Side-chain replacements in an antibody Fv against a DUF2950 protein

The target was the DUF2950 domain-containing protein from Thiocapsa sp. KS1: MGPLVDDAIEEGYEVGDDGEGRRPYHGYYFKILTAQGPSAPGGAKPYLEGGKLADGFGLLAWPASYGNSGIMSFQVNQRGLVYQADLGEDTAAVAEAIDAYDPGEGWEPVVD

The starting Fv, numbered sequentially along each chain, was: VH: QVQLQESGPGLVAPSQSLSITCTVSGFPLLLTLINWVRQPPGKGLEWLGMILFEGITAYNSALKSRLSISKDNSKSQVFLKMNSLHTDDTARYYCARAVREGALYWGQGTTVTVSS VL: DIVLTQSPASLSASVGETVTITCRASGNIDKYVAWYQQKQGKSPQLLVYYASNLADGVPSRFSGSGSGTQYSLKINSLQPDDFGSYYCQHTENFPYTFGGGTKLEIK

Backbone model:
């Protein structure tokens, strides 16, 4: 059984930390991804098992101010390869709709 | 080039705490998945845990009660803390960046000796 | 936890020989296997990821293969620089674990 990351879910990176909405960090917003989609290695699957991130975890990062604090959005899961994409002027709306680690069309690996 | 450099105390007395710093350069730490691994003298490798983001950590269950991994993205540093040291905790400690399907690029390692 | 059993634990061979090191997993790890070389006093260096992909800068005389629970690292035409210890690691699920190592010594 993989490690448990229950505290990350309970701290609610998607909920906001003081009730005022999502708080940026280094010019970016972040959310934890609790599933992976069909474009992920191994195909679609939930990461949650019994309320715990037992089968993996993901992270999505997007600019708090598209064009000002950044252009590219990023995603990564427990296997460490970071993908990037330019989600465009509607980045905030697109990122808020993403609920799974799914590096499909438009996402490219960030390599050394 | 991505580089990882560990810095630790060298010699620590039993029952005290160990703190090791991993400094990351050449890639943004914010999205970098860092693993900690140790190797006792003349022995094999033991995975200790990993961190992706504050609050997203995983630990070796045998050591979980004594381990804490944390991250300071503004300083590009990851920290390993281990409490209640025993002489068996003598080892070379590595931080390592997970890449491509979880495979690791390793730092230089730092040797910690736990002795009176 | 998935246990990785490496064999042999030690191996003596001459320059120019071909050797194979095996890694058997206690459960399916679906090619999520990495191989590392560690020379005396040095950190491990990545050789192979995802069972068969060579890491950048690794000589083509190294090759990895396998599926399911059985994996191998093959070294063709051994060079003096190849002597040291070799470790497999799985990255299928947590915790990530390592094989016990194989020490490759010059005959």
């Amino acid at each position: 059984m993989g490690p448990l990351v229950d505290d990350a879910i309970e701290e609610g990176y998607e909920v906001g930390d003081d009730g005022e909405g999502r708080r940026p960090y280094h010019g970016y917003y972040f959310k934890i991804l609790t599933a992976q989609g069909p474009s992920a290695p191994g195909g679609a699957k939930p990461y949650l098992e019994g309320g715990k991130l037992a089968d993996g975890f993901g992270l999505l990062a997007w600019p708090a101010s598209y064009g000002n604090s950044g252009i590219m959005s990023f995603q990564v899961n427990q296997r460490g390869l970071v993908y990037q994409a330019d989600l465009g002027e509607d980045t905030a709306a697109v990122a808020e709709a993403i609920d799974a680690y799914d590096p499909g069309e438009g996402w490219e690996p960030v390599v050394d | 080039q991505v580089q990882l450099q560990e810095s630790g105390p060298g010699l620590v007395a039993p029952s005290q705490s160990l703190s090791i710093t991993c400094t990351v350069s050449g890639f943004p730490l914010l999205l970098t998945l860092i693993n900690w691994v140790r190797q006792p003298p003349g022995k094999g490798l033991e995975w200790l845990g990993m961190i992706l983001f504050e609050g997203i950590t995983a630990y070796n269950s045998a050591l979980k009660s004594r381990l804490s991994i944390s991250k300071d993205n503004s300083k590009s540093q990851v920290f390993l803390k281990m409490n209640s040291l025993h002489t068996d905790d003598t080892a070379r400690y590595y931080c390592a960046r997970a890449v491509r399907e979880g495979a690791l690029y390793w730092g230089q390692g730092t040797t910690v000796t736990v002795s009176s | 936890d998935i246990v990785l059993t490496q064999s042999p634990a030690s191996l003596s061979a001459s320059v120019g020989e071909t050797v194979t090191i095996t890694c058997r997993a206690s459960g399916n790890i679906d090619k999520y296997v990495a191989w590392y070389q560690q020379k005396q006093g040095k950190s491990p260096q990545l050789l192979v990821y995802y069972a068969s992909n060579l890491a950048d800068g690794v000589p083509s005389r190294f090759s990895g293969s396998g599926s399911g629970t059985q994996y191998s690292l093959k070294i063709n035409s051994l060079q003096p620089d190849d002597f040291g210890s070799y470790y497999c690691q799985h990255t299928e699920n947590f915790p990530y674990t390592f094989g016990g190592g194989t020490k490759l010594e010059i005959k």

Every structure and every change in binding described here was predicted by computer, and none was measured in the lab.

The first step changed H:leucine 30 to isoleucine (H: and L: mark the binder's heavy and light chains; target residues have no prefix). This CDR-H1 leucine lay against Tyr25 and Phe30. The variant ranked better and became the current lead. Isoleucine kept both neighbours and added Tyr13, while the binder shifted, bringing H:Leu33 against Val76 and Asn77. Branching nearer the backbone may have suited this aromatic patch.

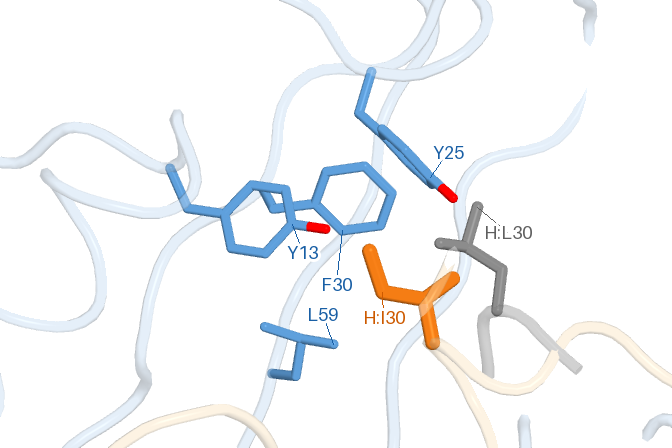
H:leucine 30 to isoleucine, with the old side chain gray, the new one orange, and target residues Tyr13, Tyr25, Phe30 and Leu59 blue. Dashes in these pictures mark polar contacts in a single prediction; the text goes by what most predictions agree on, which may be fewer bonds.

The second step paired H:leucine 52 to threonine with L:tyrosine 96 to leucine. H:Leu52, in CDR-H2, rested on Phe57, Gly58 and Leu59, while the CDR-L3 tyrosine grazed Gln78. The predicted loss was large. Threonine kept Phe57 and Leu59, L:Leu96 found no stable partner, and the binder moved, with H:Ile30 leaving Tyr13 and Tyr25. A small polar residue may have covered this hydrophobic surface poorly, though either replacement could have been responsible.

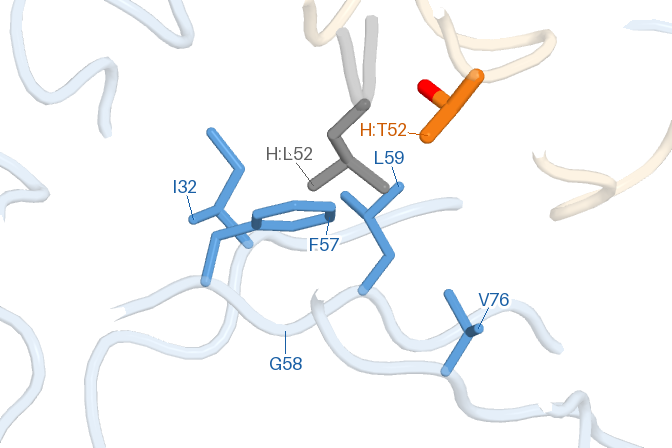
H:leucine 52 to threonine, beside target Phe57, Gly58 and Leu59.

Next came H:glutamate 54 to arginine, where CDR-H2 had placed a negative charge against the similarly charged Glu11. It ranked worse. Arginine only brushed Glu11 and Tyr13, forming no salt bridge, and H:Ile30 and H:Leu33 gave up their recently gained contacts. That lost packing perhaps outweighed any relief from repulsion.

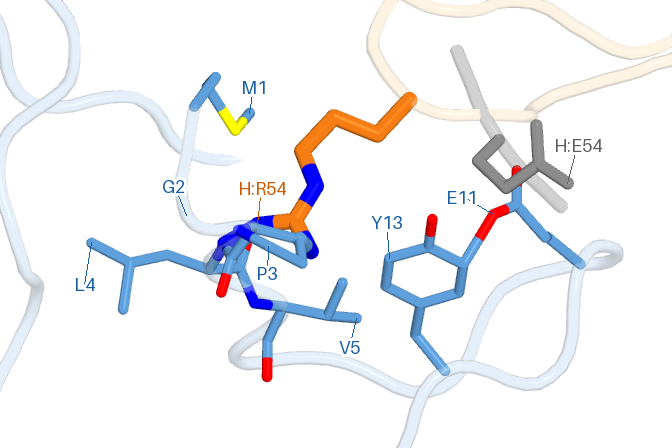
H:glutamate 54 to arginine, near target Glu11 and Tyr13.

Step four combined H:isoleucine 56 to leucine with H:glutamate 101 to aspartate. The CDR-H2 isoleucine touched Leu4, Ile32, Leu53 and Phe57; the CDR-H3 glutamate touched Pro41 and shared a backbone hydrogen bond with Arg79. The pair brought a predicted gain, and both were carried forward. Leucine retained Ile32 and Phe57, aspartate kept the backbone bond, and H:Leu33 reached Arg79. The replaced residues touched less than before, so the contacts did not readily explain the gain.

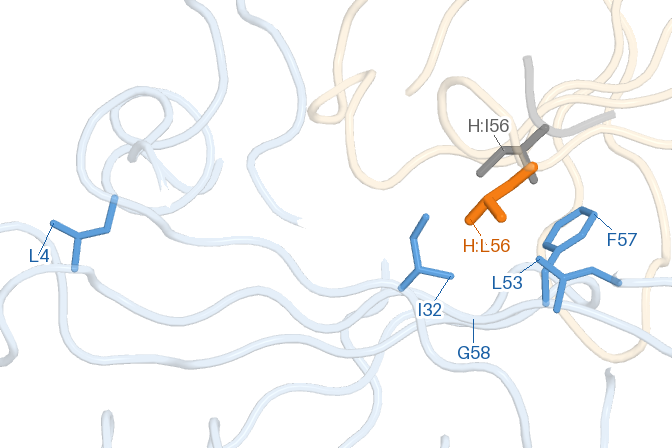
H:isoleucine 56 to leucine, among target Leu4, Ile32, Leu53 and Phe57.

Step five changed H:phenylalanine 27 to tyrosine and H:leucine 56 to phenylalanine. The CDR-H1 ring sat on Val82 and Val110, and the leucine on Ile32 and Phe57. This ranked far worse than the current lead. Tyrosine scarcely reached the valines, while H:Phe56 traded Phe57 for Leu4, Ala8 and Leu53. A hydroxyl on a nonpolar patch, extra bulk in CDR-H2, or both may have spoiled the fit.

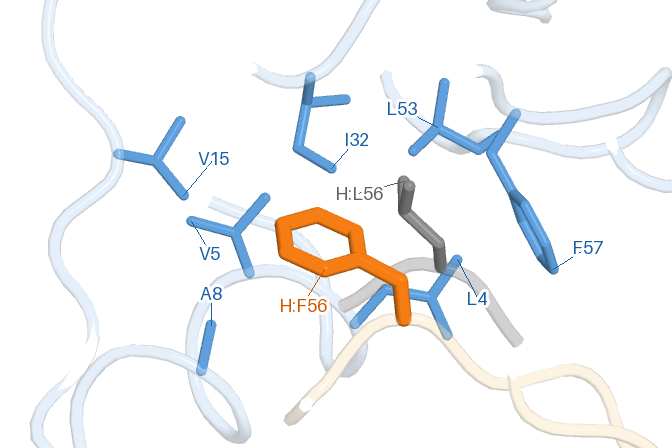
H:leucine 56 to phenylalanine, with target Leu4, Ala8, Ile32, Leu53 and Phe57.

In the light chain, step six made L:tyrosine 32 to arginine and L:tyrosine 96 to arginine. The former, in CDR-L1, leaned on Arg79 and hydrogen-bonded to it; the latter skimmed Gln78 and Arg79. A predicted loss followed. L:Arg96 bonded to the Gln78 backbone, but L:Arg32 put a positive charge beside Arg79, a plausible source of repulsion.

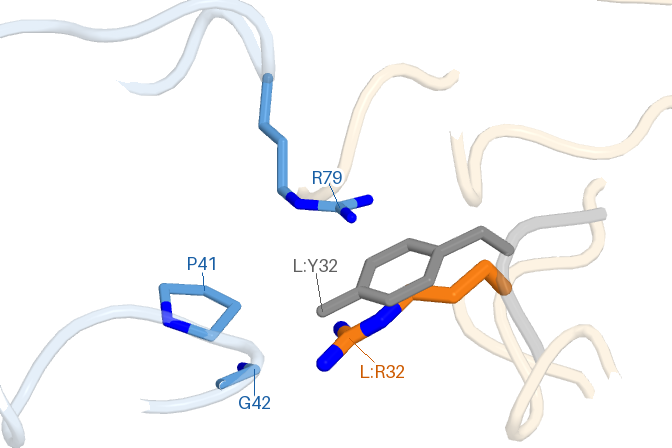
L:tyrosine 32 to arginine, beside target Pro41, Gly42 and Arg79.

Step seven took H:leucine 52 to aspartate, at a position then touching Phe57 and Val76. The design ranked far worse. It could not be placed reliably on the target, so there were no contacts to read, but burying a carboxylate against hydrophobic residues was probably costly.

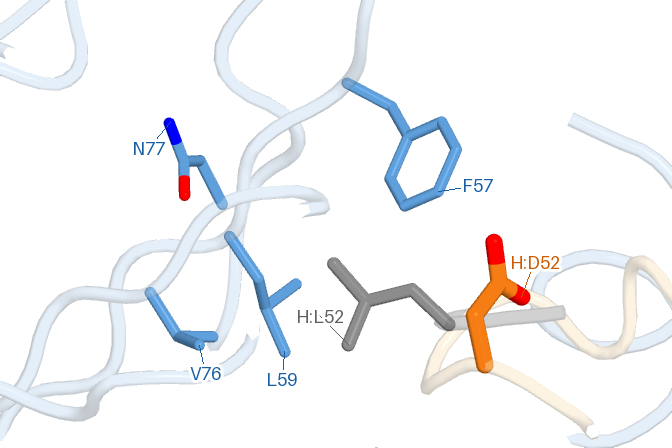
H:leucine 52 to aspartate, with target Phe57, Leu59, Val76 and Asn77.

Step eight, H:arginine 97 to tyrosine, concerned the CDR-H3 residue that formed a salt bridge with Asp112. The ranking was essentially unchanged, and the current lead stayed. Tyrosine made only glancing contact with Asp112, suggesting that the salt bridge had contributed little.

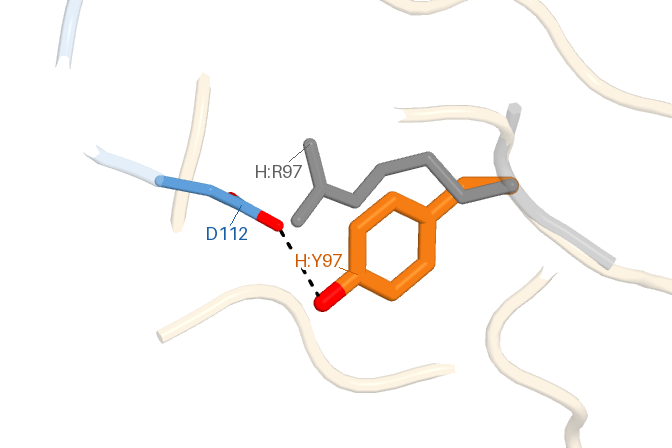
H:arginine 97 to tyrosine, near target Asp112.

Step nine joined H:leucine 31 to phenylalanine with H:leucine 56 to tryptophan. H:Leu31, in CDR-H1, nestled against Phe74 and Val82, and H:Leu56 against Ile32 and Phe57. The result was a large predicted loss. H:Phe31 left Val82 and reached Phe30, Leu59 and Ala61, while tryptophan added Thr34 and Leu53. Despite the wider contact, one or both rings may have been too bulky to seat well.

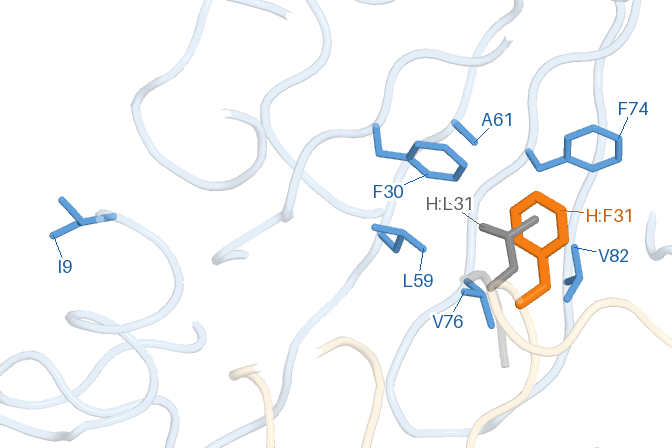
H:leucine 31 to phenylalanine, among target Phe30, Leu59, Ala61, Phe74 and Val82.

Then came H:leucine 31 to asparagine with H:aspartate 101 to glutamate, involving the same Phe74 and Val82 patch and the backbone bond to Arg79. This variant ranked far worse, and no dependable binding arrangement emerged. Since earlier leads had tolerated H:Glu101, the likelier cause was the polar amide in a hydrophobic site.

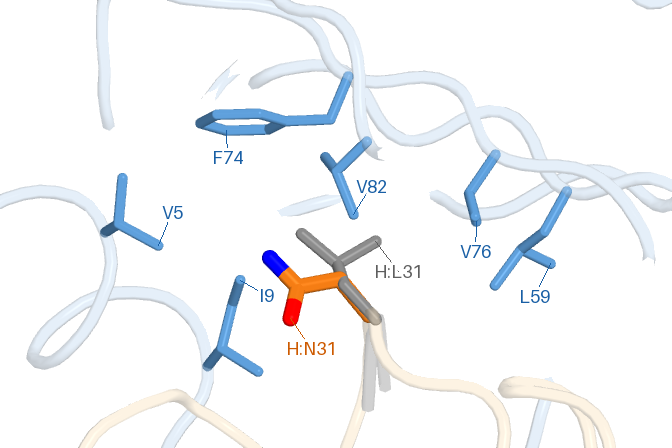
H:leucine 31 to asparagine, laid onto the current lead's pose near target Phe74, Val76 and Val82.

Step eleven changed H:leucine 52 to proline and L:phenylalanine 94 to threonine. The leucine contacted Phe57 and Val76, and the CDR-L3 ring covered Gly56, Phe57 and Gln78. A large predicted loss resulted. The binder shifted, proline kept only Phe57, and threonine turned to Leu4, bonding to its backbone. Both replacements removed hydrophobic bulk around Phe57, which probably mattered, and proline may also have strained its loop.

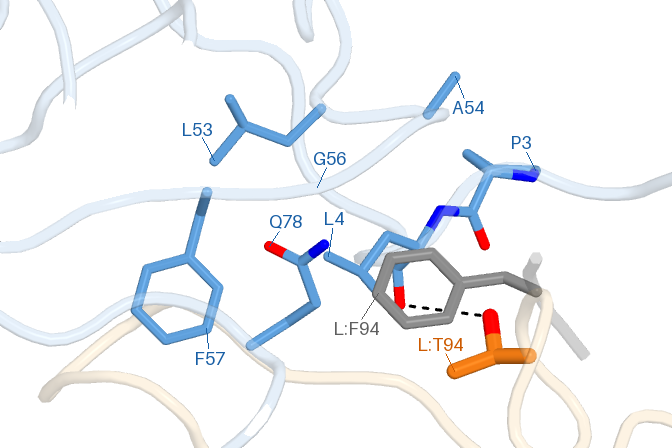
L:phenylalanine 94 to threonine, with target Leu4, Gly56, Phe57 and Gln78.

Step twelve tested H:leucine 31 to tyrosine alone, at the Phe74 and Val82 patch. It ranked far worse. Tyrosine held only Phe74, and H:Phe27 also lost Val82. Together with the phenylalanine and asparagine variants, this suggested a site suited to a medium-sized, nonpolar side chain.

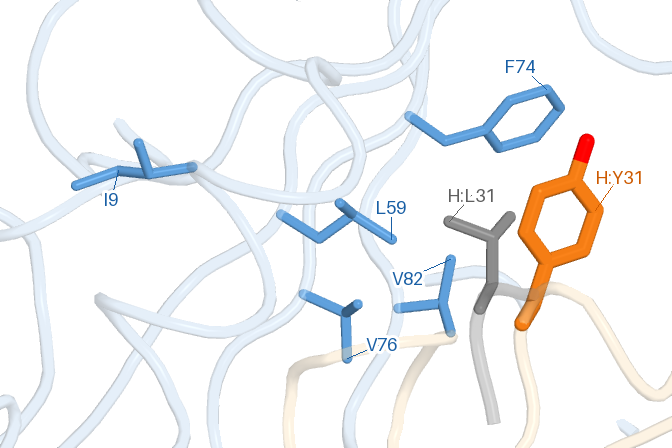
H:leucine 31 to tyrosine, near target Leu59, Phe74 and Val82.

Step thirteen was H:isoleucine 30 to valine, where the current lead touched Ile9, Tyr25 and Phe30. The two designs ranked about level, and isoleucine was retained. Valine lost Ile9 but kept both rings, consistent with a beta-branched residue against the aromatics being what counted.

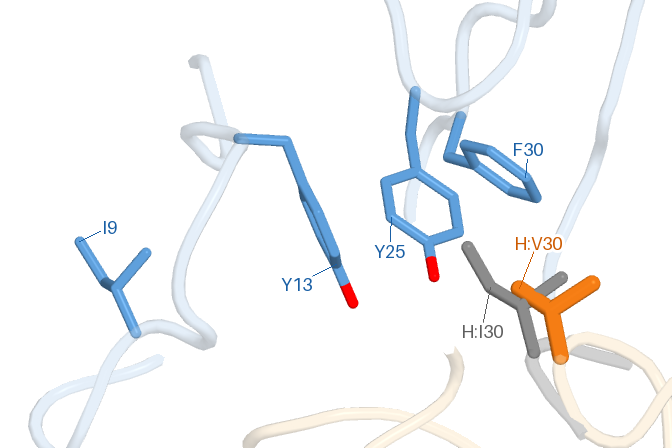
H:isoleucine 30 to valine, beside target Ile9, Tyr13, Tyr25 and Phe30.

Step fourteen changed H:alanine 98 to glutamate, at a CDR-H3 position just within reach of Arg79 and Gly80. The predicted loss was large, and the complex could not be modelled with confidence. Although Arg79 offered an opposite charge, there may have been no room for a long, charged side chain.

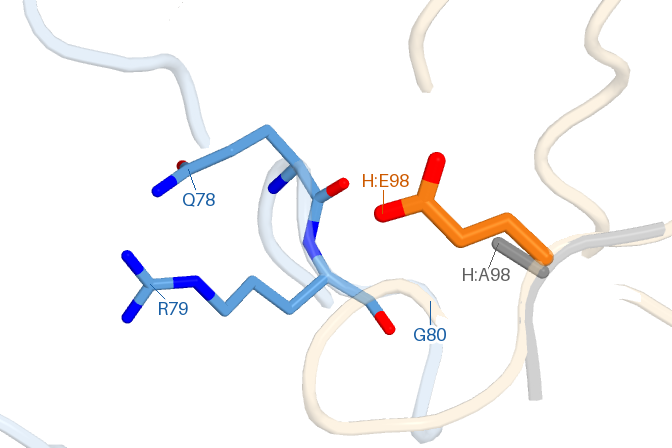
H:alanine 98 to glutamate, laid onto the current lead's pose beside target Gln78, Arg79 and Gly80.

Step fifteen combined H:leucine 56 to phenylalanine with H:tyrosine 105 to arginine. The leucine lay on Ile32 and Phe57, whereas the CDR-H3 tyrosine had no lasting target contact. The pair ranked worse. H:Arg105 found no partner either; H:Phe56 added Leu53, but H:Leu33 slipped off Phe57 and Arg79, as in step five. The ring may have disturbed nearby packing, though it was never tested alone.

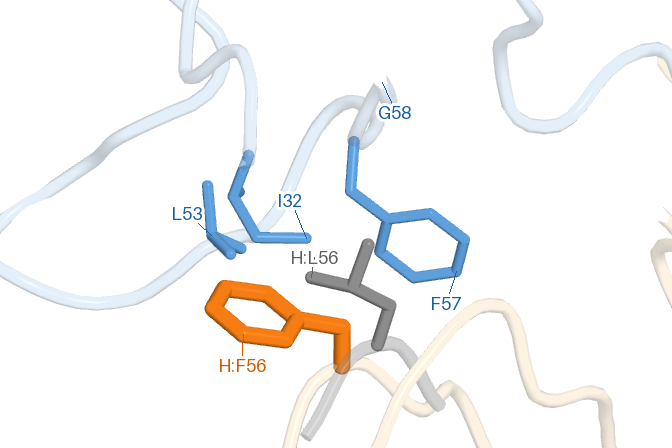
H:leucine 56 to phenylalanine, with target Ile32, Leu53, Phe57 and Gly58.

Step sixteen made H:proline 28 to asparagine and L:glutamate 92 to leucine. The CDR-H1 proline touched Val5 and Ile9, and the CDR-L3 glutamate held Arg79 through a salt bridge and a backbone hydrogen bond. This gave a predicted loss. Asparagine made no consistent contact, leucine kept only the backbone bond, and H:Asp101 and L:Tyr32 lost their hydrogen bonds to Arg79. Either the missing proline packing or the thinner network around Arg79 could have explained it.

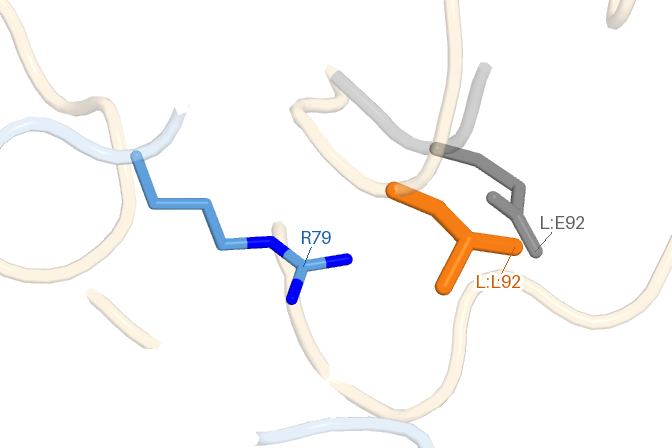
L:glutamate 92 to leucine, beside target Arg79.

Step seventeen paired H:leucine 33 to valine with L:tyrosine 32 to phenylalanine. The CDR-H1 leucine met Phe57, Gln78, Arg79 and Gly80, while the tyrosine lay against Arg79 and hydrogen-bonded to it. The variant ranked better and became the current lead. Valine kept Gln78 and Gly80, phenylalanine spread across Pro41, Gly42 and Arg79, H:Met50 reached Gln78, and H:Leu52 added Gly58 and Asn77. The trimmed side chains may have let their neighbours settle closer, though neither could be credited separately.

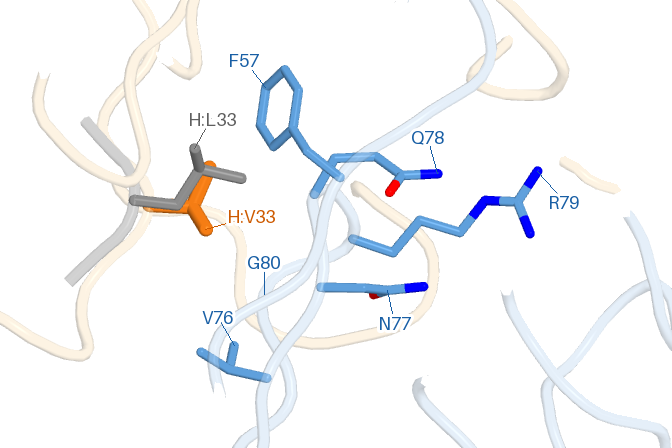
H:leucine 33 to valine, near target Phe57, Gln78, Arg79 and Gly80.

That design was the best overall and ranked far better than the start, with a confidently predicted interface. It carried H:Ile30, H:Val33, H:Leu56, H:Asp101 and L:Phe32: VH: QVQLQESGPGLVAPSQSLSITCTVSGFPLILTVINWVRQPPGKGLEWLGMILFEGLTAYNSALKSRLSISKDNSKSQVFLKMNSLHTDDTARYYCARAVRDGALYWGQGTTVTVSS VL: DIVLTQSPASLSASVGETVTITCRASGNIDKFVAWYQQKQGKSPQLLVYYASNLADGVPSRFSGSGSGTQYSLKINSLQPDDFGSYYCQHTENFPYTFGGGTKLEIK

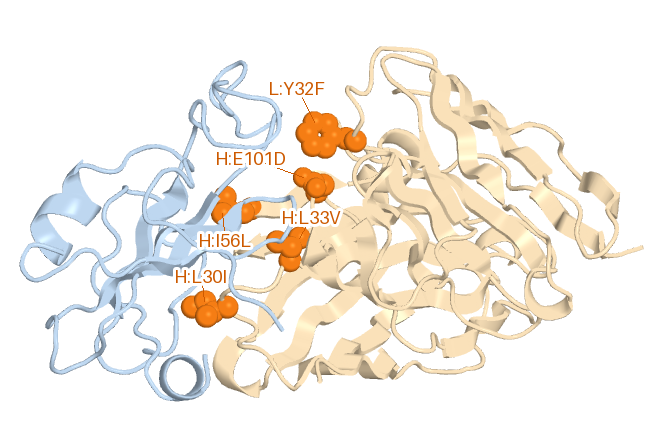
The final complex, with the target pale blue, the binder pale orange, and side chains that differ from the start as orange spheres.

For this target, the predictions favored moderately sized aliphatic side chains on its hydrophobic surface: isoleucine or valine at H:30 against Tyr25 and Phe30, leucine at H:31 against Phe74 and Val82, and leucines at H:52 and H:56 around Phe57. The best design also kept nonpolar rings at H:27, on Val82 and Val110, and at L:94, on Phe57. Around Gln78 to Gly80, the predictions favored H:Val33 together with L:Phe32, and a small residue at H:98. Arg79 was held by the backbones of H:Asp101, H:Gly102, L:Thr91 and L:Glu92, while the salt bridge to Asp112 appeared dispensable.

The predictions disfavored polar residues at H:31 and H:52, aromatic rings at H:31 and H:56, and a positive charge beside Arg79, although several of these lessons rested on paired replacements. Charges that looked complementary, at H:54 and H:98, also ranked worse. Every predicted gain came from conservative changes in side-chain shape.